Researcher: What surface does the binder cover on this Nudix hydrolase domain-containing protein from Actinomycetes? The binder is an antibody Fv, and these are the sequences.

Target: MKRIAGRVILLHDDSVLLMRGGDPARPEAGEWLFTIGGGCEPGETTAEAARREAFEEAGVRLSVDLGPVVLRREIEFPFNGDVLEQSEEYYLCRVTDTSIDSSGWTDLERASISGVAWWPLDELRATTLPVFPDGLVALVDAALAAG

Starting design: VH: EVKLHQSGAELVNPGASVKISCKAPGYNPGSNLIEWVKQRPGHGLEWIGEIGLLSGRTNYNEKFKDKATFTADTSSNTAYMQLSSLTSDDSAVYYCAKDQIIYWGQGTTVTVSS VL: DIELTQSPSSMYASLGERVTITCKASQDIDKALNWFQQKPGKSPKTLIYHASILKDGVPSRFSGSGSGQDYSLIISSLEFEDMGIYYCLQSFEFPYTFGGGTKLELK

Folding the sequences together gives this model.
Amino acid sequence: MKRIAGRVILLHDDSVLLMRGGDPARPEAGEWLFTIGGGCEPGETTAEAARREAFEEAGVRLSVDLGPVVLRREIEFPFNGDVLEQSEEYYLCRVTDTSIDSSGWTDLERASISGVAWWPLDELRATTLPVFPDGLVALVDAALAAG
Amino acid sequence: EVKLHQSGAELVNPGASVKISCKAPGYNPGSNLIEWVKQRPGHGLEWIGEIGLLSGRTNYNEKFKDKATFTADTSSNTAYMQLSSLTSDDSAVYYCAKDQIIYWGQGTTVTVSS
Amino acid sequence: DIELTQSPSSMYASLGERVTITCKASQDIDKALNWFQQKPGKSPKTLIYHASILKDGVPSRFSGSGSGQDYSLIISSLEFEDMGIYYCLQSFEFPYTFGGGTKLELK
């Protein structure tokens, strides 16, 4: 069954808030960096899911208006013993408070996520860790150039 | 860089079948959807359909549903397209592509002889 | 099926010139549009996806814009290596469809 997910690129100055984690069923597959977000609950829009996940995963409170969708993806990937088929919508939001609170993580998140941190763009360009979504740096560069 | 590697060129008789392979890179947590695309000389590009490497789920362009059959071998990260009942109209370059056609394979030329 | 109409079908341009190629969709495709370059005998090379996202390794002289039904690919200053055929693709709904192409030649 295809999952619908909302994700948000949180931007402060030249830094993006990313989670680092992996597949708890396949620890040998290593870790990657990815944006805040997750699946929609029944009746949720992707914006509502992204907003809820920002609070649950990082303690970040966002306004109800996240602006336009900046990227859509259709993906399937292995996770926690399942194949997740997912339609994703991404939002980009600038924030002023960089505080992180991971106390709201679910048991699955605690098993799969090893950290949440602000990543400067130049560190993202230099890292050998996989970074998702593809095109994240280009999206952030465009947002910074606009203002 | 995502690199897709396709099987080599094919010279086949009319009425025969051919099976083209597309090997994707190893584990990719971001996406595992493979698209197939046809290009004839002097013609545009046509989407044949898509297969999920992990799920095996297929979506065919109605135009090609009686021509093409997709399969996948998850253990080798390889997608296959079989083209059946070949005619001269099937002579083309066939590409695999990945992730809603962001990454392209090198192409496989199929030539249907007389 | 969603039709994509590219304009122009072919053009000549000089080195250093700003080039604009357009792609018009028969319905709103909500930025689900990619741009590709293809040189003779080569596979296509993605330049832009989701209307405006520059693919890694593509020179910054390429950019994309648009929304709804109307999309553009822009080359800010044409270089010799930019000659080839440019295509757009929509991935908003099945079947995915391509534009007819724009052939770009040196004047």

Modeller: It covers an exposed strand from Val70 to Pro78, with neighbouring Trp32 and Glu85 and the Phe132 to Gly135 loop. All structures and outcomes here are predicted, not measured. Numbering is sequential along each chain. Binder residues carry HC or LC, for heavy or light chain, and the rest are the target's.

Researcher: The first step changes HC Asn32 to Lys and LC His50 to Thr. The originals hydrogen-bond to the backbone of Glu76 and Arg72, respectively.

Modeller: Predicted affinity decreases, so the start remains the working design. Both bonds disappear, suggesting that the strand's backbone needs well-placed polar partners.

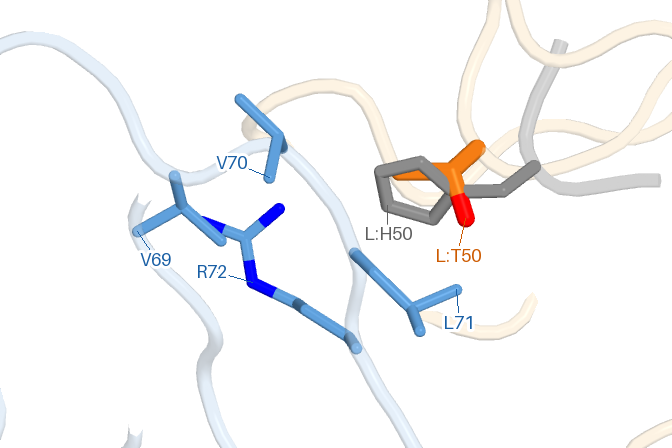
LC His50 to Thr near Leu71 and Arg72, with the old side chain gray, the new one orange and target residues blue. Dashes in these pictures mark polar contacts in a single prediction; the text goes by what most predictions agree on, which may be fewer bonds.

Researcher: In CDR-H1, HC Tyr27 rests on Arg26, Ala29, Trp32 and Pro78, HC Pro29 on Trp32 and Phe132, and HC Ser31 on Ile75. What if they become Asn, Trp and Asn, respectively?

Modeller: Predicted binding is essentially unchanged, and nothing is kept. HC Asn27 loses contact, but HC Trp29 also reaches Ala29 and Pro130, and HC Asn31 bonds to the Glu74 and Glu76 backbone, perhaps compensating.

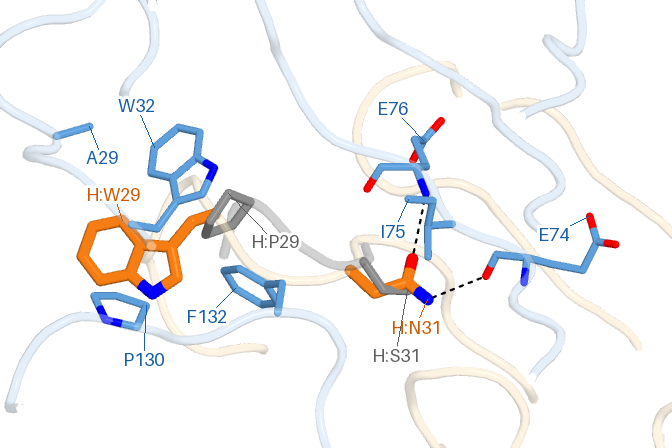
HC Pro29 to Trp and HC Ser31 to Asn, with Trp32, Glu74, Glu76 and Phe132.

Researcher: What about HC Tyr27 to Gln with HC Gln100 to Thr? HC Gln100 packs against Glu74 and bonds to its backbone.

Modeller: That is computed to be unfavorable. HC Gln27 finds no stable partner and the shorter HC Thr100 only grazes Glu74. Either loss could be responsible.

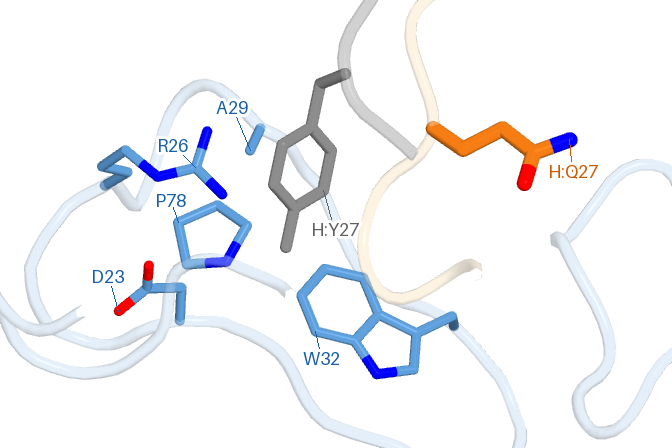
HC Tyr27 to Gln, with Arg26, Ala29, Trp32 and Pro78.

Researcher: Next come HC Leu54 to Val and LC Leu54 to Gly. The former contacts Glu76, Phe77, Pro78 and Val83, while the latter brushes Ala138.

Modeller: Predicted affinity holds about level, and the working design stays. Valine retains the backbone bond to Glu76 and packing against Pro78 and Val83, which may suffice.

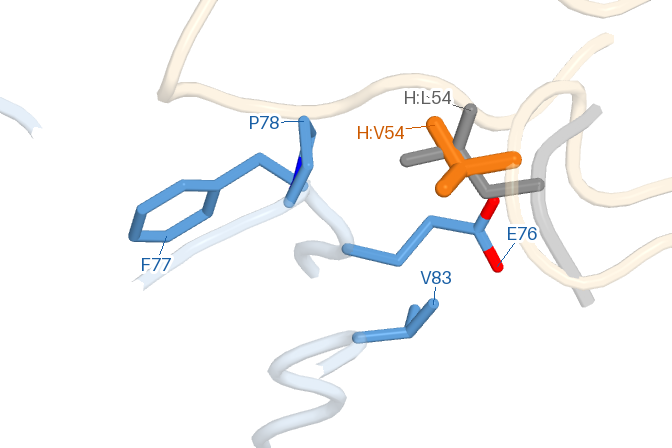
HC Leu54 to Val, with Glu76, Phe77, Pro78 and Val83.

Researcher: Suppose we change HC Pro29 to Phe, HC Ser31 to Asp and HC Asp99 to Asn. Besides the CDR-H1 contacts already described, HC Asp99 sits near the like-charged Asp134.

Modeller: The result is a predicted loss. HC Phe29 keeps proline's partners and the repulsion at position 99 goes, but HC Asp31 scarcely meets Ile75. Its charge may suit this acidic neighbourhood poorly.

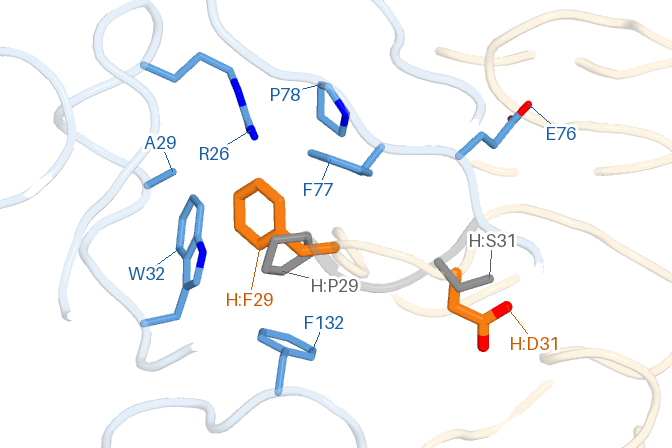
HC Pro29 to Phe and HC Ser31 to Asp, with Trp32, Glu76 and Phe132.

Researcher: And HC Gly30 to Val with LC Leu54 to Asp? The glycine skims Arg73, Ile75 and Phe132, and the leucine skims Ala138.

Modeller: This is expected to reduce affinity. HC Val30 gains packing against Phe132 and LC Asp54 loses touch with the target, so the contacts offer little explanation.

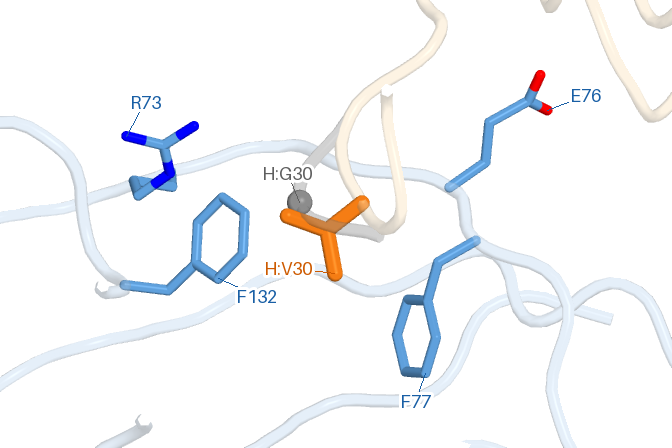
HC Gly30 to Val, with Arg73, Phe77 and Phe132.

Researcher: How about HC Gly30 to Met, HC Ser31 to Gly and LC Tyr49 to Trp? That framework tyrosine bonds to the backbone of Asp134 and Gly135.

Modeller: Predicted affinity increases, and the working design takes all three. HC Met30 lies against Phe77 and Phe132, HC Gly31 bonds backbone to backbone with Glu76, and LC Trp49 covers Leu71, Asp134 and Gly135. HC Asp99 also no longer crowds Asp134. Added nonpolar burial plausibly helps, though no replacement can be credited alone.

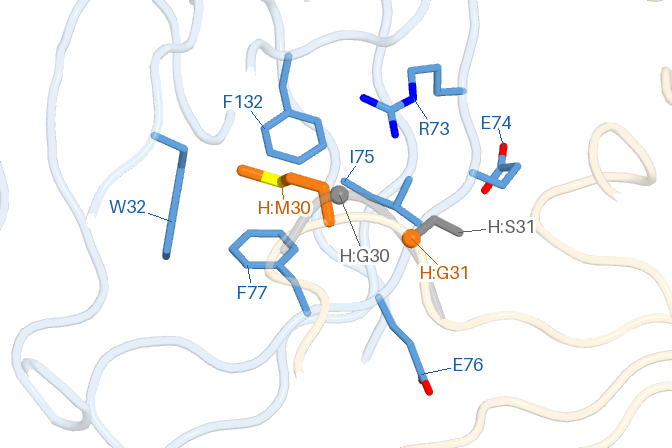
HC Gly30 to Met and HC Ser31 to Gly, with Glu76, Phe77 and Phe132.

Researcher: From there, what of HC Gly31 to Arg and LC Ile53 to Val? They touch the Glu76 backbone and Leu139, respectively.

Modeller: Predicted binding is sharply reduced. Both contacts persist, but HC Asn32 loses its main-chain bond to Glu76 and LC His50 its bond to Arg72. Accommodating arginine may shift the binder along the strand.

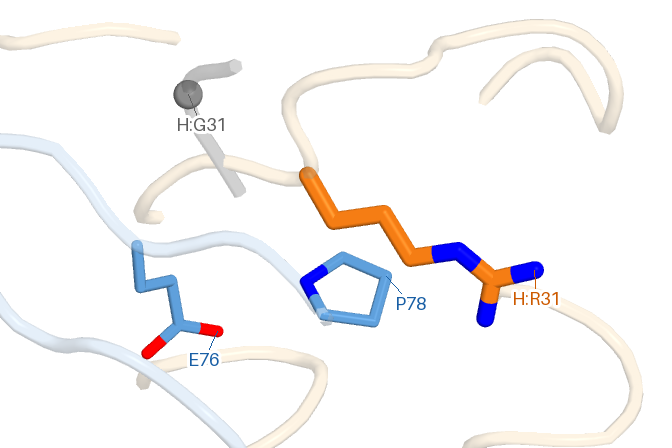
HC Gly31 to Arg near Glu76 and Pro78, with the old binder laid onto the new pose.

Researcher: Consider HC Asn28 to Asp and HC Gly52 to Thr. The asparagine lightly touches Pro78 and Phe132, and the glycine Glu76.

Modeller: That gives a large predicted loss. HC Thr52 presses on Glu76 and HC Leu33 loses contact with it, although HC Ser55 gains a bond to Glu85. Crowding around Glu76 is one possible cause.

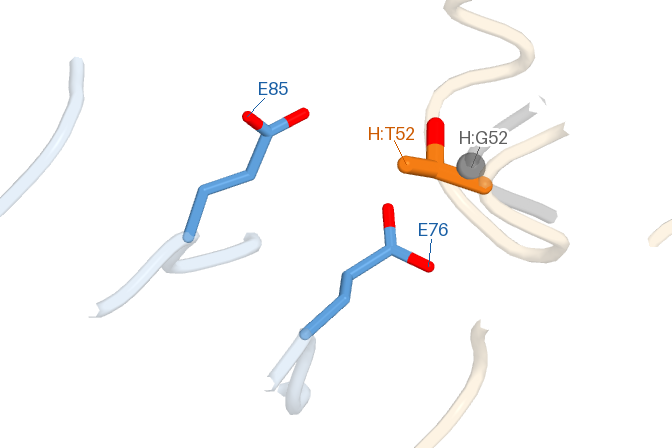
HC Gly52 to Thr, with Glu76 and Glu85.

Researcher: What happens with HC Met30 to Leu, HC Leu33 to Tyr and LC His50 to Pro? They currently touch Phe77 and Phe132, Glu74 to Glu76, and Leu71 and Arg72, respectively.

Modeller: Predicted affinity falls steeply. HC Leu30 keeps methionine's partners and HC Tyr33 adds a bond to Glu85. However, proline cannot bond to Arg72 as histidine does, and HC Asn32 loses its bonds to Glu76, probably weakening the hold on the strand.

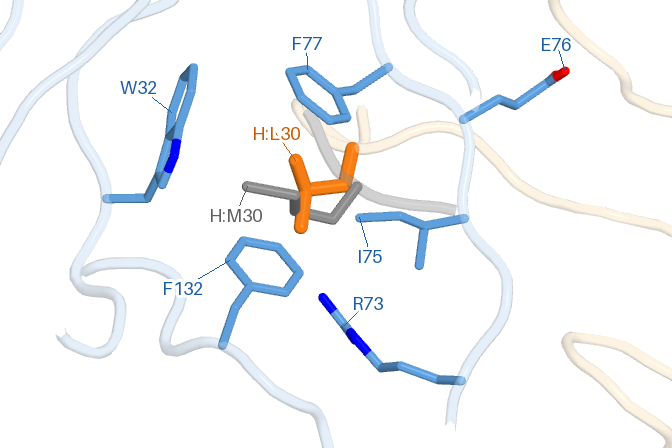
HC Met30 to Leu, with Phe77 and Phe132.

Researcher: Another step changes HC Asn32 to Gly, HC Arg57 to Lys and LC Asp30 to Val. The asparagine bonds to Glu76, and the others form salt bridges with Glu85 and Arg72, respectively.

Modeller: Together they are computed to be unfavorable. Lysine preserves its bridge and valine keeps only packing against Arg72. HC positions 31 and 32 both lose their bonds to Glu76, a likely cost.

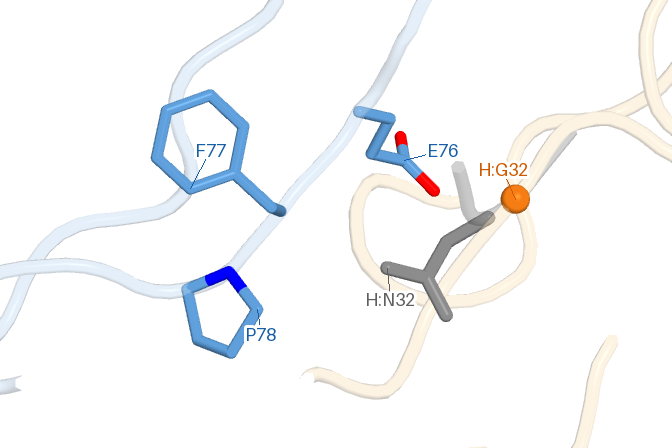
HC Asn32 to Gly, with Glu76, Phe77 and Pro78.

Researcher: What about HC Tyr27 to Leu, at the Trp32 patch, with HC Leu33 to Val, over Glu74 to Glu76?

Modeller: This is expected to reduce affinity greatly. HC Leu27 makes no lasting contact, HC Val33 reaches only Glu76, and HC Asn32 loosens. Hydrophobicity without enough reach appears insufficient.

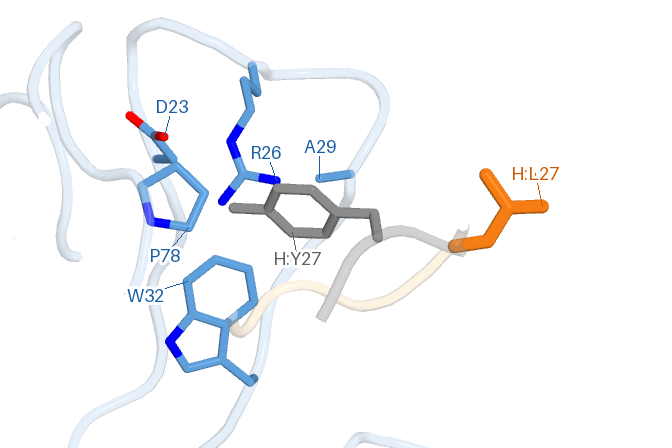
HC Tyr27 to Leu, with Arg26, Ala29, Trp32 and Pro78.

Researcher: And HC Tyr27 to Leu with HC Asn32 to Asp and HC Leu54 to Val? Those last two originals both bond to Glu76.

Modeller: Predicted binding is much reduced. HC Leu27 and HC Asp32 disengage, and positions 31 and 54 lose their Glu76 bonds too. Since the valine is tolerated in the earlier step, suspicion falls on the lost ring and on aspartate facing glutamate.

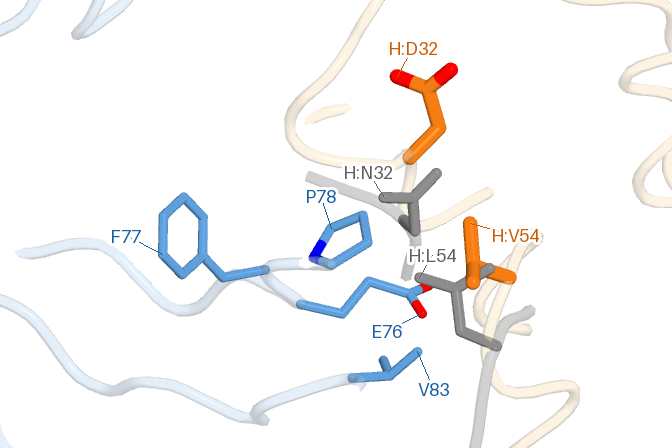
HC Leu54 to Val and HC Asn32 to Asp, with Glu76, Pro78 and Val83.

Researcher: Take HC Met30 to Lys, beside Phe77 and Phe132, with HC Ser55 to Tyr. The serine bonds to Glu76 through its backbone and side chain.

Modeller: The predicted loss is large, and no reliable binding arrangement emerges. A charge among aromatic rings, or bulk at Glu76, might be to blame.

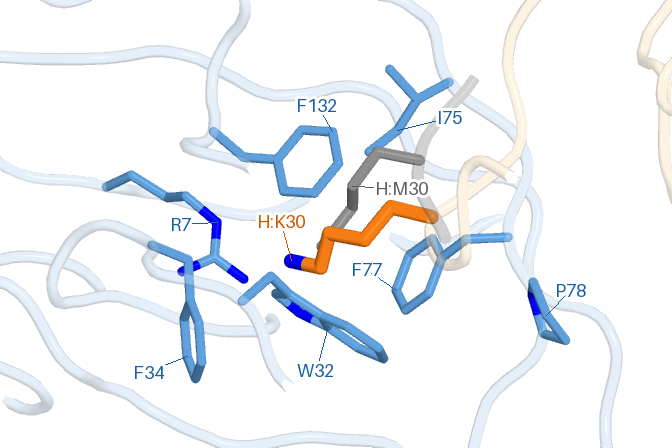
HC Met30 to Lys, with Trp32, Phe77 and Phe132.

Researcher: What of HC Gly31 to Arg, HC Ser55 to Asn and HC Arg57 to Asn? The first two hold Glu76, and the third pairs with Glu85.

Modeller: Predicted affinity decreases sharply, and the binder's placement is too uncertain to read contacts. Asparagine cannot form the Glu85 salt bridge, which may contribute.

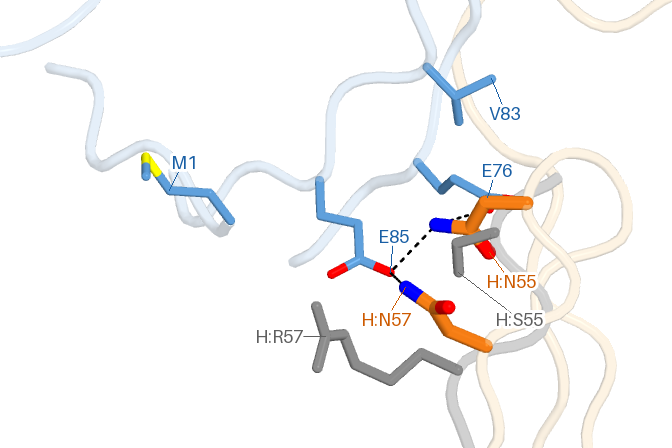
HC Ser55 to Asn and HC Arg57 to Asn, with Glu76 and Glu85.

Researcher: How do HC Gly31 to Tyr and LC Asp30 to Tyr fare? The glycine bonds to the Glu76 backbone, and the aspartate pairs with Arg72.

Modeller: They are expected to enhance affinity, and both join the working design. HC Tyr31 nestles among Arg73, Ile75, Phe132 and Asp134, bonding to the Asp134 backbone, while LC Tyr30 lies against Arg72. Broad ring contacts seem to outweigh the lost salt bridge, main-chain bonds to Glu76 and HC Tyr103 bond to Asp134.

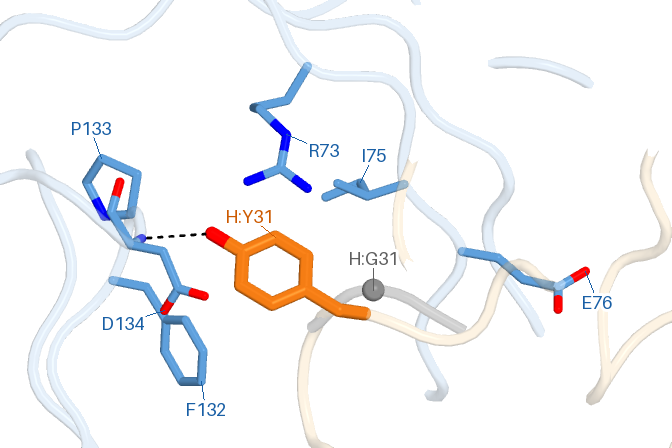
HC Gly31 to Tyr, with Arg73, Ile75, Phe132 and Asp134.

Researcher: Then what about HC Leu33 to Trp, HC Tyr103 to Phe and LC Phe92 to Pro? The leucine covers Glu74 to Glu76, while the others graze Asp134 and Arg72, respectively.

Modeller: That is computed to be strongly unfavorable, with no dependable model of the complex. Tryptophan may overfill its site, or proline may distort CDR-L3.

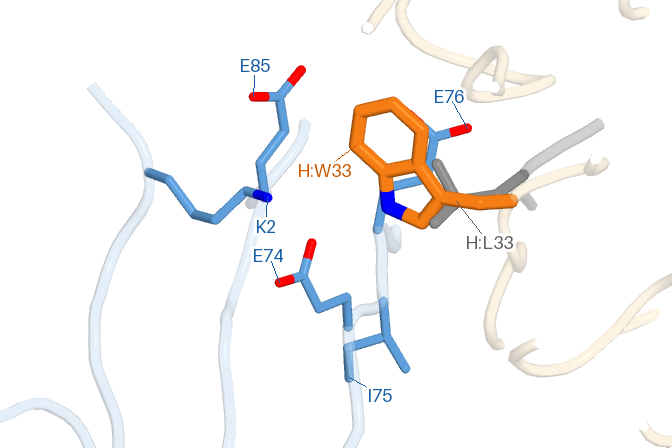
HC Leu33 to Trp, with Glu74, Ile75 and Glu76.

Researcher: Which design comes out best overall?

Modeller: The one carrying HC Gly30 to Met, HC Ser31 to Tyr, LC Asp30 to Tyr and LC Tyr49 to Trp. Its interface is confidently modelled, and predicted binding is improved over the start.

Final design: VH: EVKLHQSGAELVNPGASVKISCKAPGYNPMYNLIEWVKQRPGHGLEWIGEIGLLSGRTNYNEKFKDKATFTADTSSNTAYMQLSSLTSDDSAVYYCAKDQIIYWGQGTTVTVSS VL: DIELTQSPSSMYASLGERVTITCKASQDIYKALNWFQQKPGKSPKTLIWHASILKDGVPSRFSGSGSGQDYSLIISSLEFEDMGIYYCLQSFEFPYTFGGGTKLELK

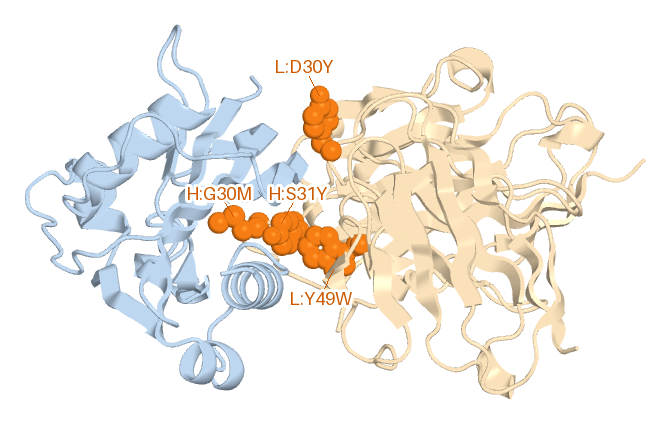
The whole final complex, with the target pale blue, the binder pale orange and side chains that differ from the start as orange spheres.

Researcher: What does this target want from a binder?

Modeller: The predictions favor hydrogen bonds along its exposed strand: HC Asn32, HC Ser55 and the CDR-H2 backbone at Glu76, HC Gln100 at Glu74, and LC His50 near Leu71. They favor HC Arg57 opposite Glu85 and a medium-sized hydrophobe, HC Leu33, across the strand. Around that core, they favor methionine at HC 30 against Phe132 and aromatic rings at HC 27, HC 31, LC 30 and LC 49.

They disfavor charges at HC 30 to 32, extra bulk at HC 52 or 55, and resizing HC Leu33. Every step changes several residues, so these preferences remain inferences.